Side-chain swaps in a minibinder for a CerR family protein

The target is the CerR family C-terminal domain-containing protein from Paracoccus.

Target sequence: MSDSTSSTGPQTVPSDAPTGTRADLIAAGLALFGRDGFAGTSTRALAAMAKTNIASISYHFGGKDGLRLACGAEVLRRMTSVAGTPGPVPAMPPDRAAKMLEAMLRAIVGFLALDPGARQMLGFVMRELAEDGPALDLFFTDFISPKHRQLCALVGMASGRDPASEDTKLLVFSMIGQVLYFRIGQPIVCRQLEWQDYGPAEARAIADRLVANMHAMLKVP

Starting binder: MSSEKYRELKEYLLELIDEMEEEIEEAFEEMDPGTPEAKEILKEIREKIREMKSSKDNDPDAVYKMFDFLFDIFQAYLFLEDILEEQ

Predicted starting complex, target first:
């Protein structure tokens, strides 16, 4: 398992999916930057995987650095589509907030377990974290920070917790960690449970477990 | 990317849509929305669910739009509840 191309610059989210040679180069970047790291990925390898020439990288992205940022923008677009637009939510009853959290959790589990590109996307994100890469600032500002605040607000409404408290913030991060483990740990999970892979039934089983965990965590002081 | 590769994600999302539809219909099964505004919003919710369930397309963009529809339906549902609480 493991993970190897006339507008320029990063895109805002999420209605502008890339097409054509741009899409092929972004897919190659997500694969190779995630697998080999930024410094370890040559423009020749990127062009070869995208089935295009080296000049296309310069033409479409201004070079390998611009492609890295475009990969970041594509990850941002996908996460926004899957997890919903970050931002304030209206006040709502506790049971409604819990249902919204559940729907969001089931959607992201489905994406991470079943989307054919999710492993490579996560590999790219993990490399950006490890390298302190420039796409990390984009992820944080435009998605992670406002989404985390939104989730804390929903947890507050669902449970009566203070959404600004450090404990609520850590609770939300712990739920995110549980979700990510099933993508990262898939070989271990599948070996231990004797699953061939994650299909829809397996994704549902994971989501049901995590939804049950969420409800239990909402009840703990 | 081949549309077949997205088939399993689409299948999973359709199950979520089915479960959401059941919850919405159960919540409003015997409710008579008292205002024209509430009736129109409930009609819009039902139409969006039909649109999501009728999609035949397995390409990645179509499957990703199913995520958008899920969240649009929740937004419409929350708005409807606000209106009904004001009655």
């Amino acid at each position: 398992m493991s993970d190897s191309t006339s507008s320029t610059g990063p895109q805002t989210v999420p209605s502008d999916a890339p097409t054509g040679t741009r899409a092929d180069l972004i897919a190659a970047g997500l694969a190779l930057f995630g697998r080999d790291g930024f410094a370890g990925t040559s423009t020749r390898a990127l062009a070869a995987m995208a089935k295009t020439n080296i000049a296309s990288i310069s033409y479409h992205f201004g070079g390998k650095d611009g492609l890295r940022l475009a990969c970041g923008a594509e990850v941002l677009r996908r996460m926004t589509s899957v997890a919903g637009t970050p931002g304030p939510v209206p006040a709502m009853p506790p049971d409604r907030a819990a249902k919204m959290l559940e729907a969001m959790l089931r959607a992201i589990v489905g994406f991470l377990a079943l989307d054919p590109g999710a492993r490579q996307m996560l590999g790219f994100v993990m490399r950006e974290l490890a390298e302190d890469g420039p796409a990390l600032d984009l992820f944080f500002t435009d998605f992670i920070s406002p989404k985390h605040r939104q989730l804390c607000a929903l947890v507050g409404m669902a449970s009566g917790r203070d959404p600004a408290s450090e404990d609520t913030k850590l609770l939300v991060f712990s739920m995110i960690g549980q979700v990510l483990y099933f993508r990262i740990g898939q070989p271990i999970v599948c070996r231990q449970l004797e699953w061939q892979d994650y299909g829809p039934a397996e994704a549902r089983a994971i989501a049901d477990r995590l939804v049950a965990n969420m409800h239990a965590m909402l009840k703990v002081p | 990317m081949s549309s077949e590769k997205y088939r399993e994600l689409k299948e999973y999302l359709l199950e979520l849509i089915d479960e959401m539809e059941e919850e919405i219909e159960e919540a409003f099964e015997e409710m008579d929305p008292g205002t024209p505004e509430a009736k129109e919003i409930l009609k819009e919710i039902r139409e969006k669910i039909r649109e999501m369930k009728s999609s035949k397309d397995n390409d990645p963009d179509a499957v990703y739009k199913m995520f958008d529809f899920l969240f649009d339906i929740f937004q419409a549902y929350l708005f409807l509840e606000d209106i009904l609480e004001e009655q």

Every structure here is computed, and every verdict on binding is a prediction drawn from those structures, not a measurement.

Step 1. Would swapping the binder's leucine 9 to valine and aspartate 61 to proline tighten or loosen its grip? Prediction: loosen it greatly. In the parent sequence, Leu9 on helix 1 rests against the target's Gly110, Leu114 and Asp115, while Asp61 on helix 3 only grazes the target. The variant has no reliable bound model, so either the shorter valine or the helix-straining proline could be responsible. Both are dropped.

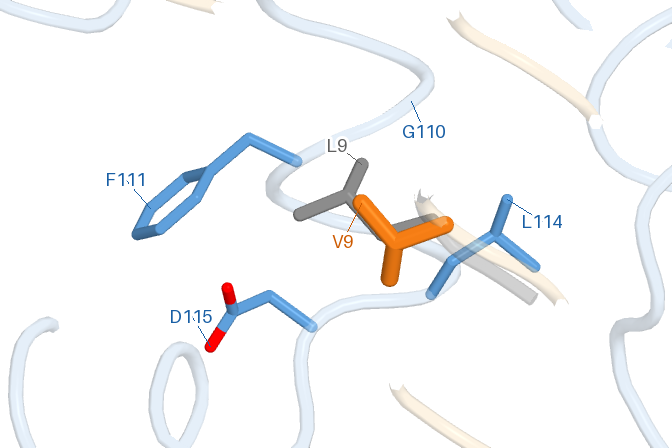
Leucine 9 to valine near the target's Gly110, Phe111, Leu114 and Asp115, with the old side chain gray, the new one orange and target residues blue. In every panel, a dashed line is a polar contact in that particular model; some don't hold up in repeat predictions, and the text doesn't count them.

Step 2. Is binding lower or higher after leucine 9 to proline and phenylalanine 67 to leucine? Prediction: much lower. Again no trustworthy placement emerges. Proline may distort helix 1, and leucine offers less surface than the ring that lay against the target's Val82 and Ala107. The parent stays.

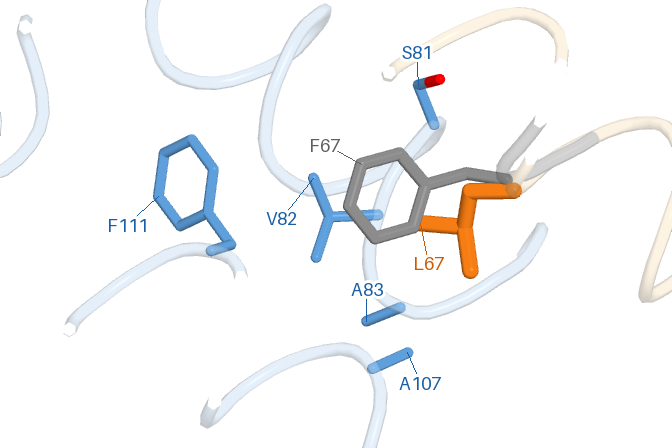
Phenylalanine 67 to leucine, overlaid on the earlier pose near the target's Val82, Ala107 and Phe111.

Step 3. How does leucine 9 to glutamine affect recognition of the target? Prediction: recognition suffers badly. This swap alone leaves the binder without a dependable pose, and it is discarded. The present interface seems to rely on leucine's nonpolar contact around the target's Leu114.

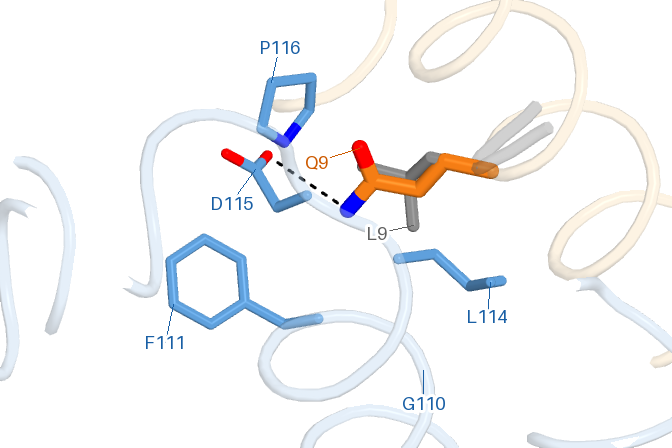
Leucine 9 to glutamine beside the target's Gly110, Leu114 and Asp115.

Step 4. Weaker or stronger: the binder with methionine 1 to alanine and glutamate 8 to leucine? Prediction: neither. Position 1 makes no lasting contact either way, and Leu8 leans on the target's Pro200 just as Glu8 does, suggesting that the charge matters little. The parent is unchanged.

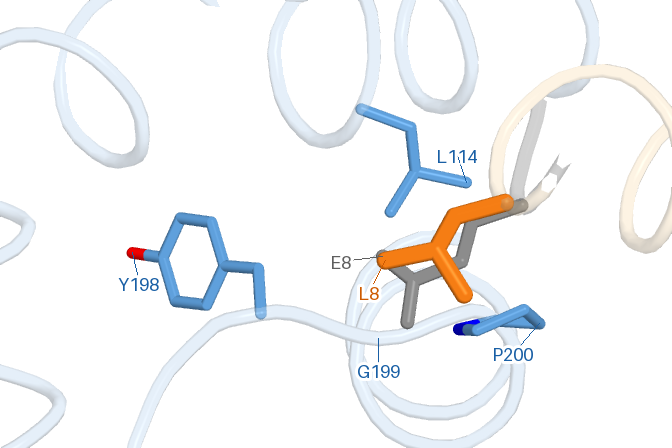
Glutamate 8 to leucine near the target's Tyr198, Gly199 and Pro200.

Step 5. Would lysine 5 to arginine and phenylalanine 71 to tyrosine tighten or loosen the grip? Prediction: tighten it. Arg5 keeps lysine's contact with the target's Pro116, and its broad charged tip adds a salt bridge to Asp197 and a hydrogen bond to the Tyr198 backbone. On helix 3, Tyr71 leaves the target's Met104 but stays against Ala83 and Gly84, and hydrogen bonds to the Val82 backbone. Either swap could supply the gain, and both enter the parent sequence.

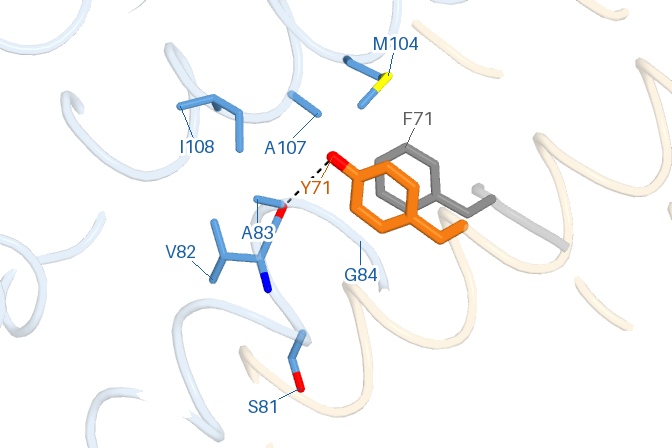
Phenylalanine 71 to tyrosine among the target's Val82, Ala83, Gly84 and Met104.

Step 6. Is binding lower or higher after leucine 78 to phenylalanine? Prediction: essentially the same. The binder's Leu78 touches the target's Arg96 and Met100, whereas the ring reaches Pro90 and Met92 instead. It looks like an even trade, and leucine stays.

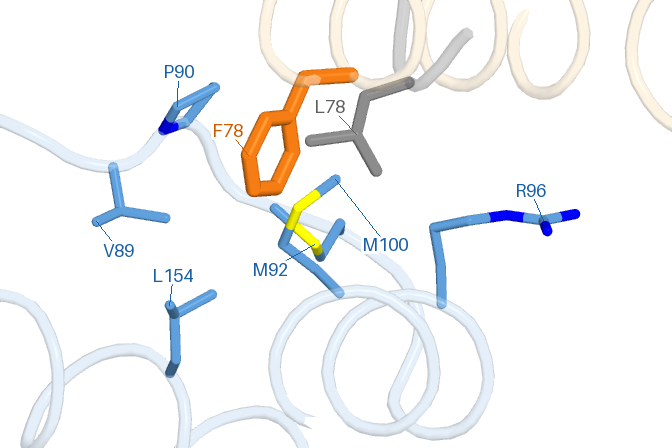
Leucine 78 to phenylalanine near the target's Pro90, Met92, Arg96 and Met100.

Step 7. What do phenylalanine 67 to tyrosine and leucine 78 to isoleucine do for recognition? Prediction: recognition improves. Tyr67 preserves the ring's contacts with the target's Val82, Ala107 and Phe111, and adds hydrogen bonds to the backbones of the last two. Ile78 gives up the target's Arg96 but spans nonpolar Pro90, Met92 and Met100. Both changes plausibly help, and they are carried forward together.

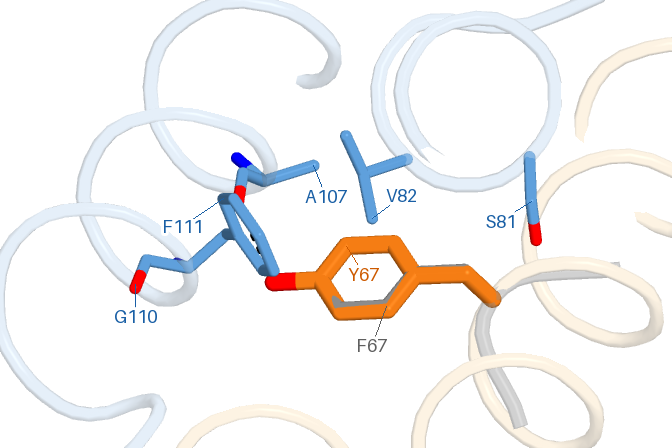
Phenylalanine 67 to tyrosine beside the target's Val82, Ala107 and Phe111.

Step 8. Weaker or stronger: the binder with glutamate 8 to proline and phenylalanine 74 to tyrosine? Prediction: weaker. Pro8 still meets the target's Pro200, but the binder's nearby Arg5 loses its bonds to the target's Asp197 and Tyr198, perhaps because proline disturbs the helix. Phe74 sits on the target's Met100, Ala103 and Met104; Tyr74 leaves both methionines and touches Lys99 and Ala103. A hydroxyl may be unwelcome on that greasy patch. Neither swap is kept.

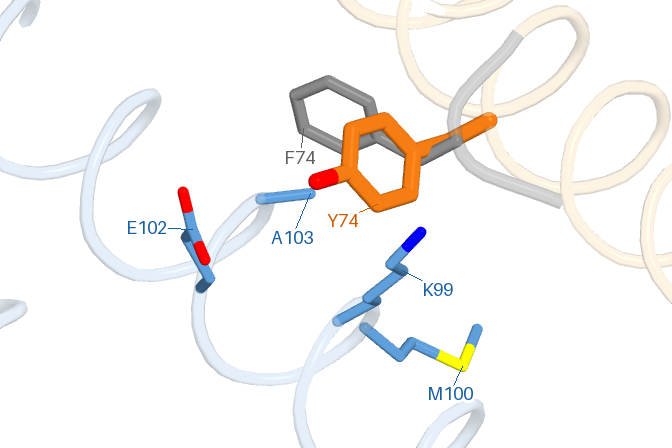
Phenylalanine 74 to tyrosine near the target's Lys99, Met100 and Ala103, with the old binder overlaid on the new pose.

Step 9. Would phenylalanine 74 to glutamine and phenylalanine 79 to proline tighten or loosen the grip? Prediction: loosen it sharply. Gln74 keeps the target's Met100 and Ala103 but loses Met104, and Pro79 loses the ring's contact with the target's Pro90. The binder's Leu16 and Met20 also pull away from the target's Ala103. Lost nonpolar surface, a bent helix 3, or both could explain this. The parent stands.

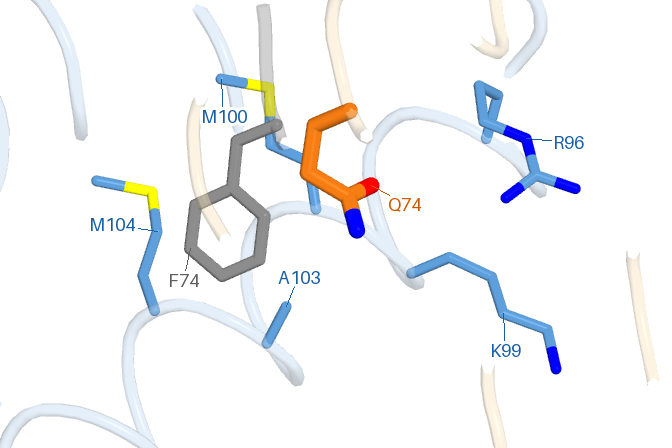
Phenylalanine 74 to glutamine beside the target's Met100, Ala103 and Met104.

Step 10. Is binding lower or higher after proline 60 to lysine? Prediction: higher. Pro60 has no steady partner, and Lys60 lands near the target's Arg78, a like charge, so the direct contacts do not explain the gain. Removing proline may let helix 3 settle differently: the binder's Tyr67 trades its hydrogen bond to the target's Ala107 for one to Asp115, and the binder's Tyr77 gains the target's Met100. Lys60 joins the parent sequence.

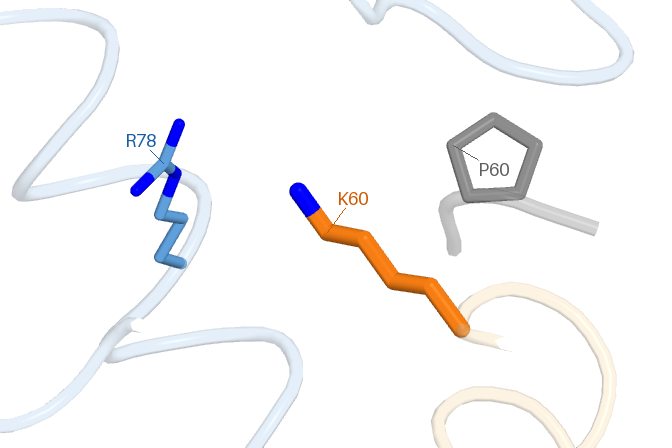
Proline 60 to lysine near the target's Arg78.

Step 11. How is recognition affected by leucine 9 to phenylalanine? Prediction: recognition suffers. The ring adds the target's Gly110 and Phe111 to leucine's partners, Leu114 and Asp115. However, the binder's Tyr67 shifts from the target's Asp115 to backbone partners, and its Tyr64 loses the target's Ser81. The extra bulk may displace neighbours, so touching more need not mean fitting better. Leucine remains.

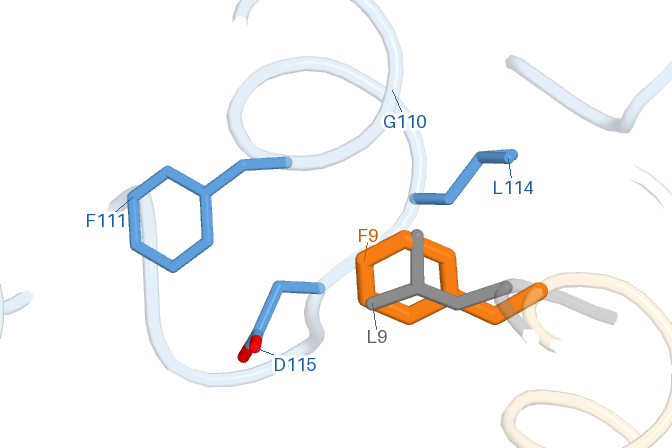
Leucine 9 to phenylalanine among the target's Gly110, Phe111, Leu114 and Asp115.

Step 12. Weaker or stronger: the binder with serine 3 to aspartate? Prediction: neither. Near the start of helix 1, neither side chain engages the target steadily, and the swap is not adopted.

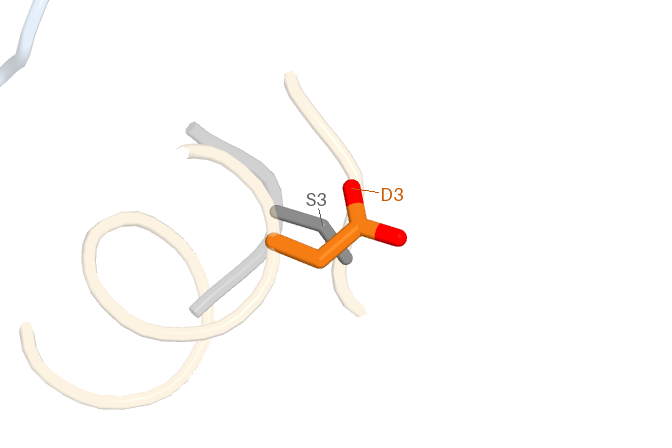
Serine 3 to aspartate, with no target residue close enough to draw.

Step 13. Would leucine 9 to glutamine and glutamate 81 to serine tighten or loosen the grip? Prediction: loosen it. Gln9 keeps the target's Leu114 and Asp115 and hydrogen bonds to the latter, while the binder's Tyr67 loses that bond. Short, neutral Ser81 forfeits glutamate's salt bridge to the target's Arg96 and merely brushes it. The parent is retained.

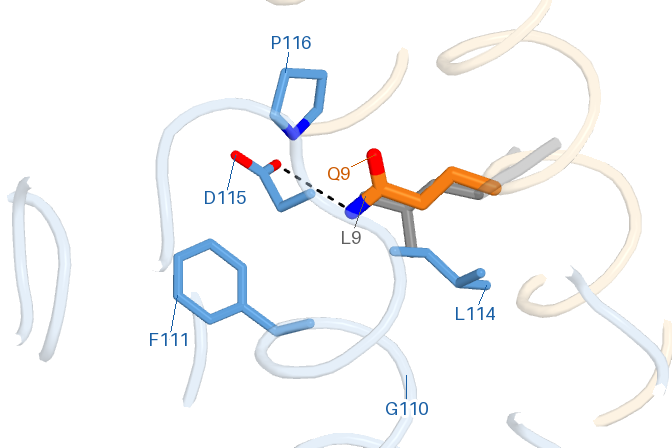
Leucine 9 to glutamine near the target's Leu114, Asp115 and Pro116.

Step 14. Is binding lower or higher after leucine 9 to glutamine and glutamate 19 to aspartate? Prediction: about the same, so the parent stays. Gln9 again hydrogen bonds to the target's Asp115. Asp19 keeps the salt bridge to the target's Lys99 and avoids glutamate's close approach to the like-charged Glu102. Glutamine is tolerated here, unlike in step 3, perhaps because the interface now has more support elsewhere. That points to losing Glu81 as the cost in step 13, though Asp19 could be masking a penalty.

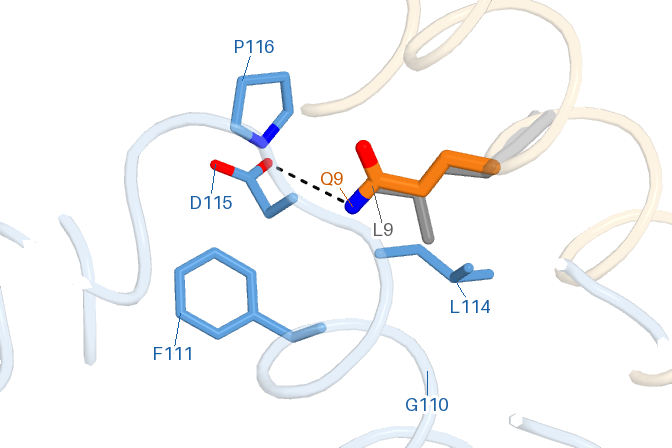
Leucine 9 to glutamine alongside the target's Gly110, Leu114 and Asp115.

Step 15. What happens to recognition with arginine 7 to lysine and glutamate 19 to aspartate? Prediction: it looks essentially the same. Position 7 has no regular target partner either way. Asp19 this time has none either, shedding both the attraction to the target's Lys99 and the repulsion from Glu102, which may cancel. Neither swap is adopted.

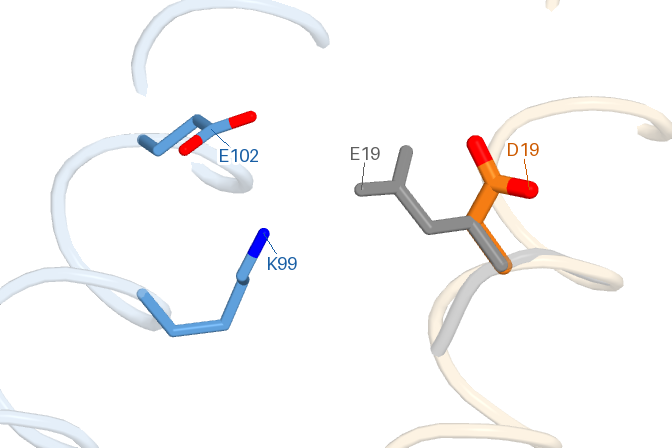
Glutamate 19 to aspartate near the target's Lys99 and Glu102.

The best design comes from step 10 and is predicted to bind far better than the start. It carries Arg5, Lys60, Tyr67, Tyr71 and Ile78, and its modelled interface is confident.

Final binder: MSSERYRELKEYLLELIDEMEEEIEEAFEEMDPGTPEAKEILKEIREKIREMKSSKDNDKDAVYKMYDFLYDIFQAYIFLEDILEEQ

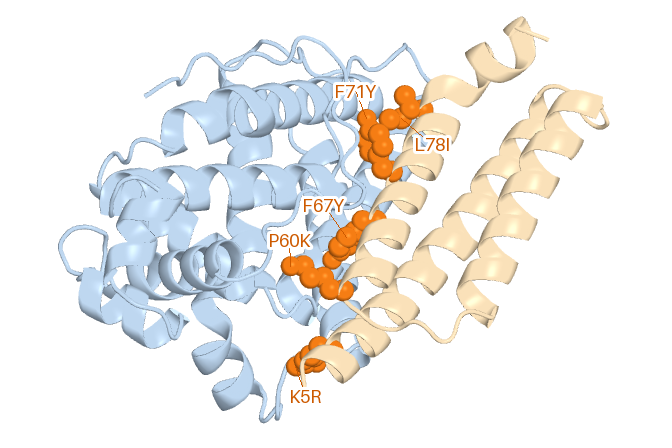
The final complex, with the target pale blue, the binder pale orange and side chains that differ from the start as orange spheres.

What does this target want? On the binder's helix 1, the predictions favor arginine at 5, reaching the target's Asp197 and Tyr198, and leucine at 9, against Leu114. The binder's Tyr12 lies across the target's Arg106 and Gly110, while its Glu15 and Glu23 pair with the target's Arg204 and Lys99, although these three were never varied.

On helix 3, the favored designs have tyrosines at 67 and 71, where a ring can pack and also hydrogen bond. They keep nonpolar side chains, Phe74 and Ile78, against the target's methionine-rich patch, and an acid at 81 facing its Arg96. Most of this evidence comes from paired swaps. Lysine is favored over proline at 60, for unclear reasons.

The predictions argue against extra bulk at 9, polar groups at 74 and new prolines within the helices, though the last two were only tried alongside other swaps. Changes at 1, 3 and 7 appear to offer little.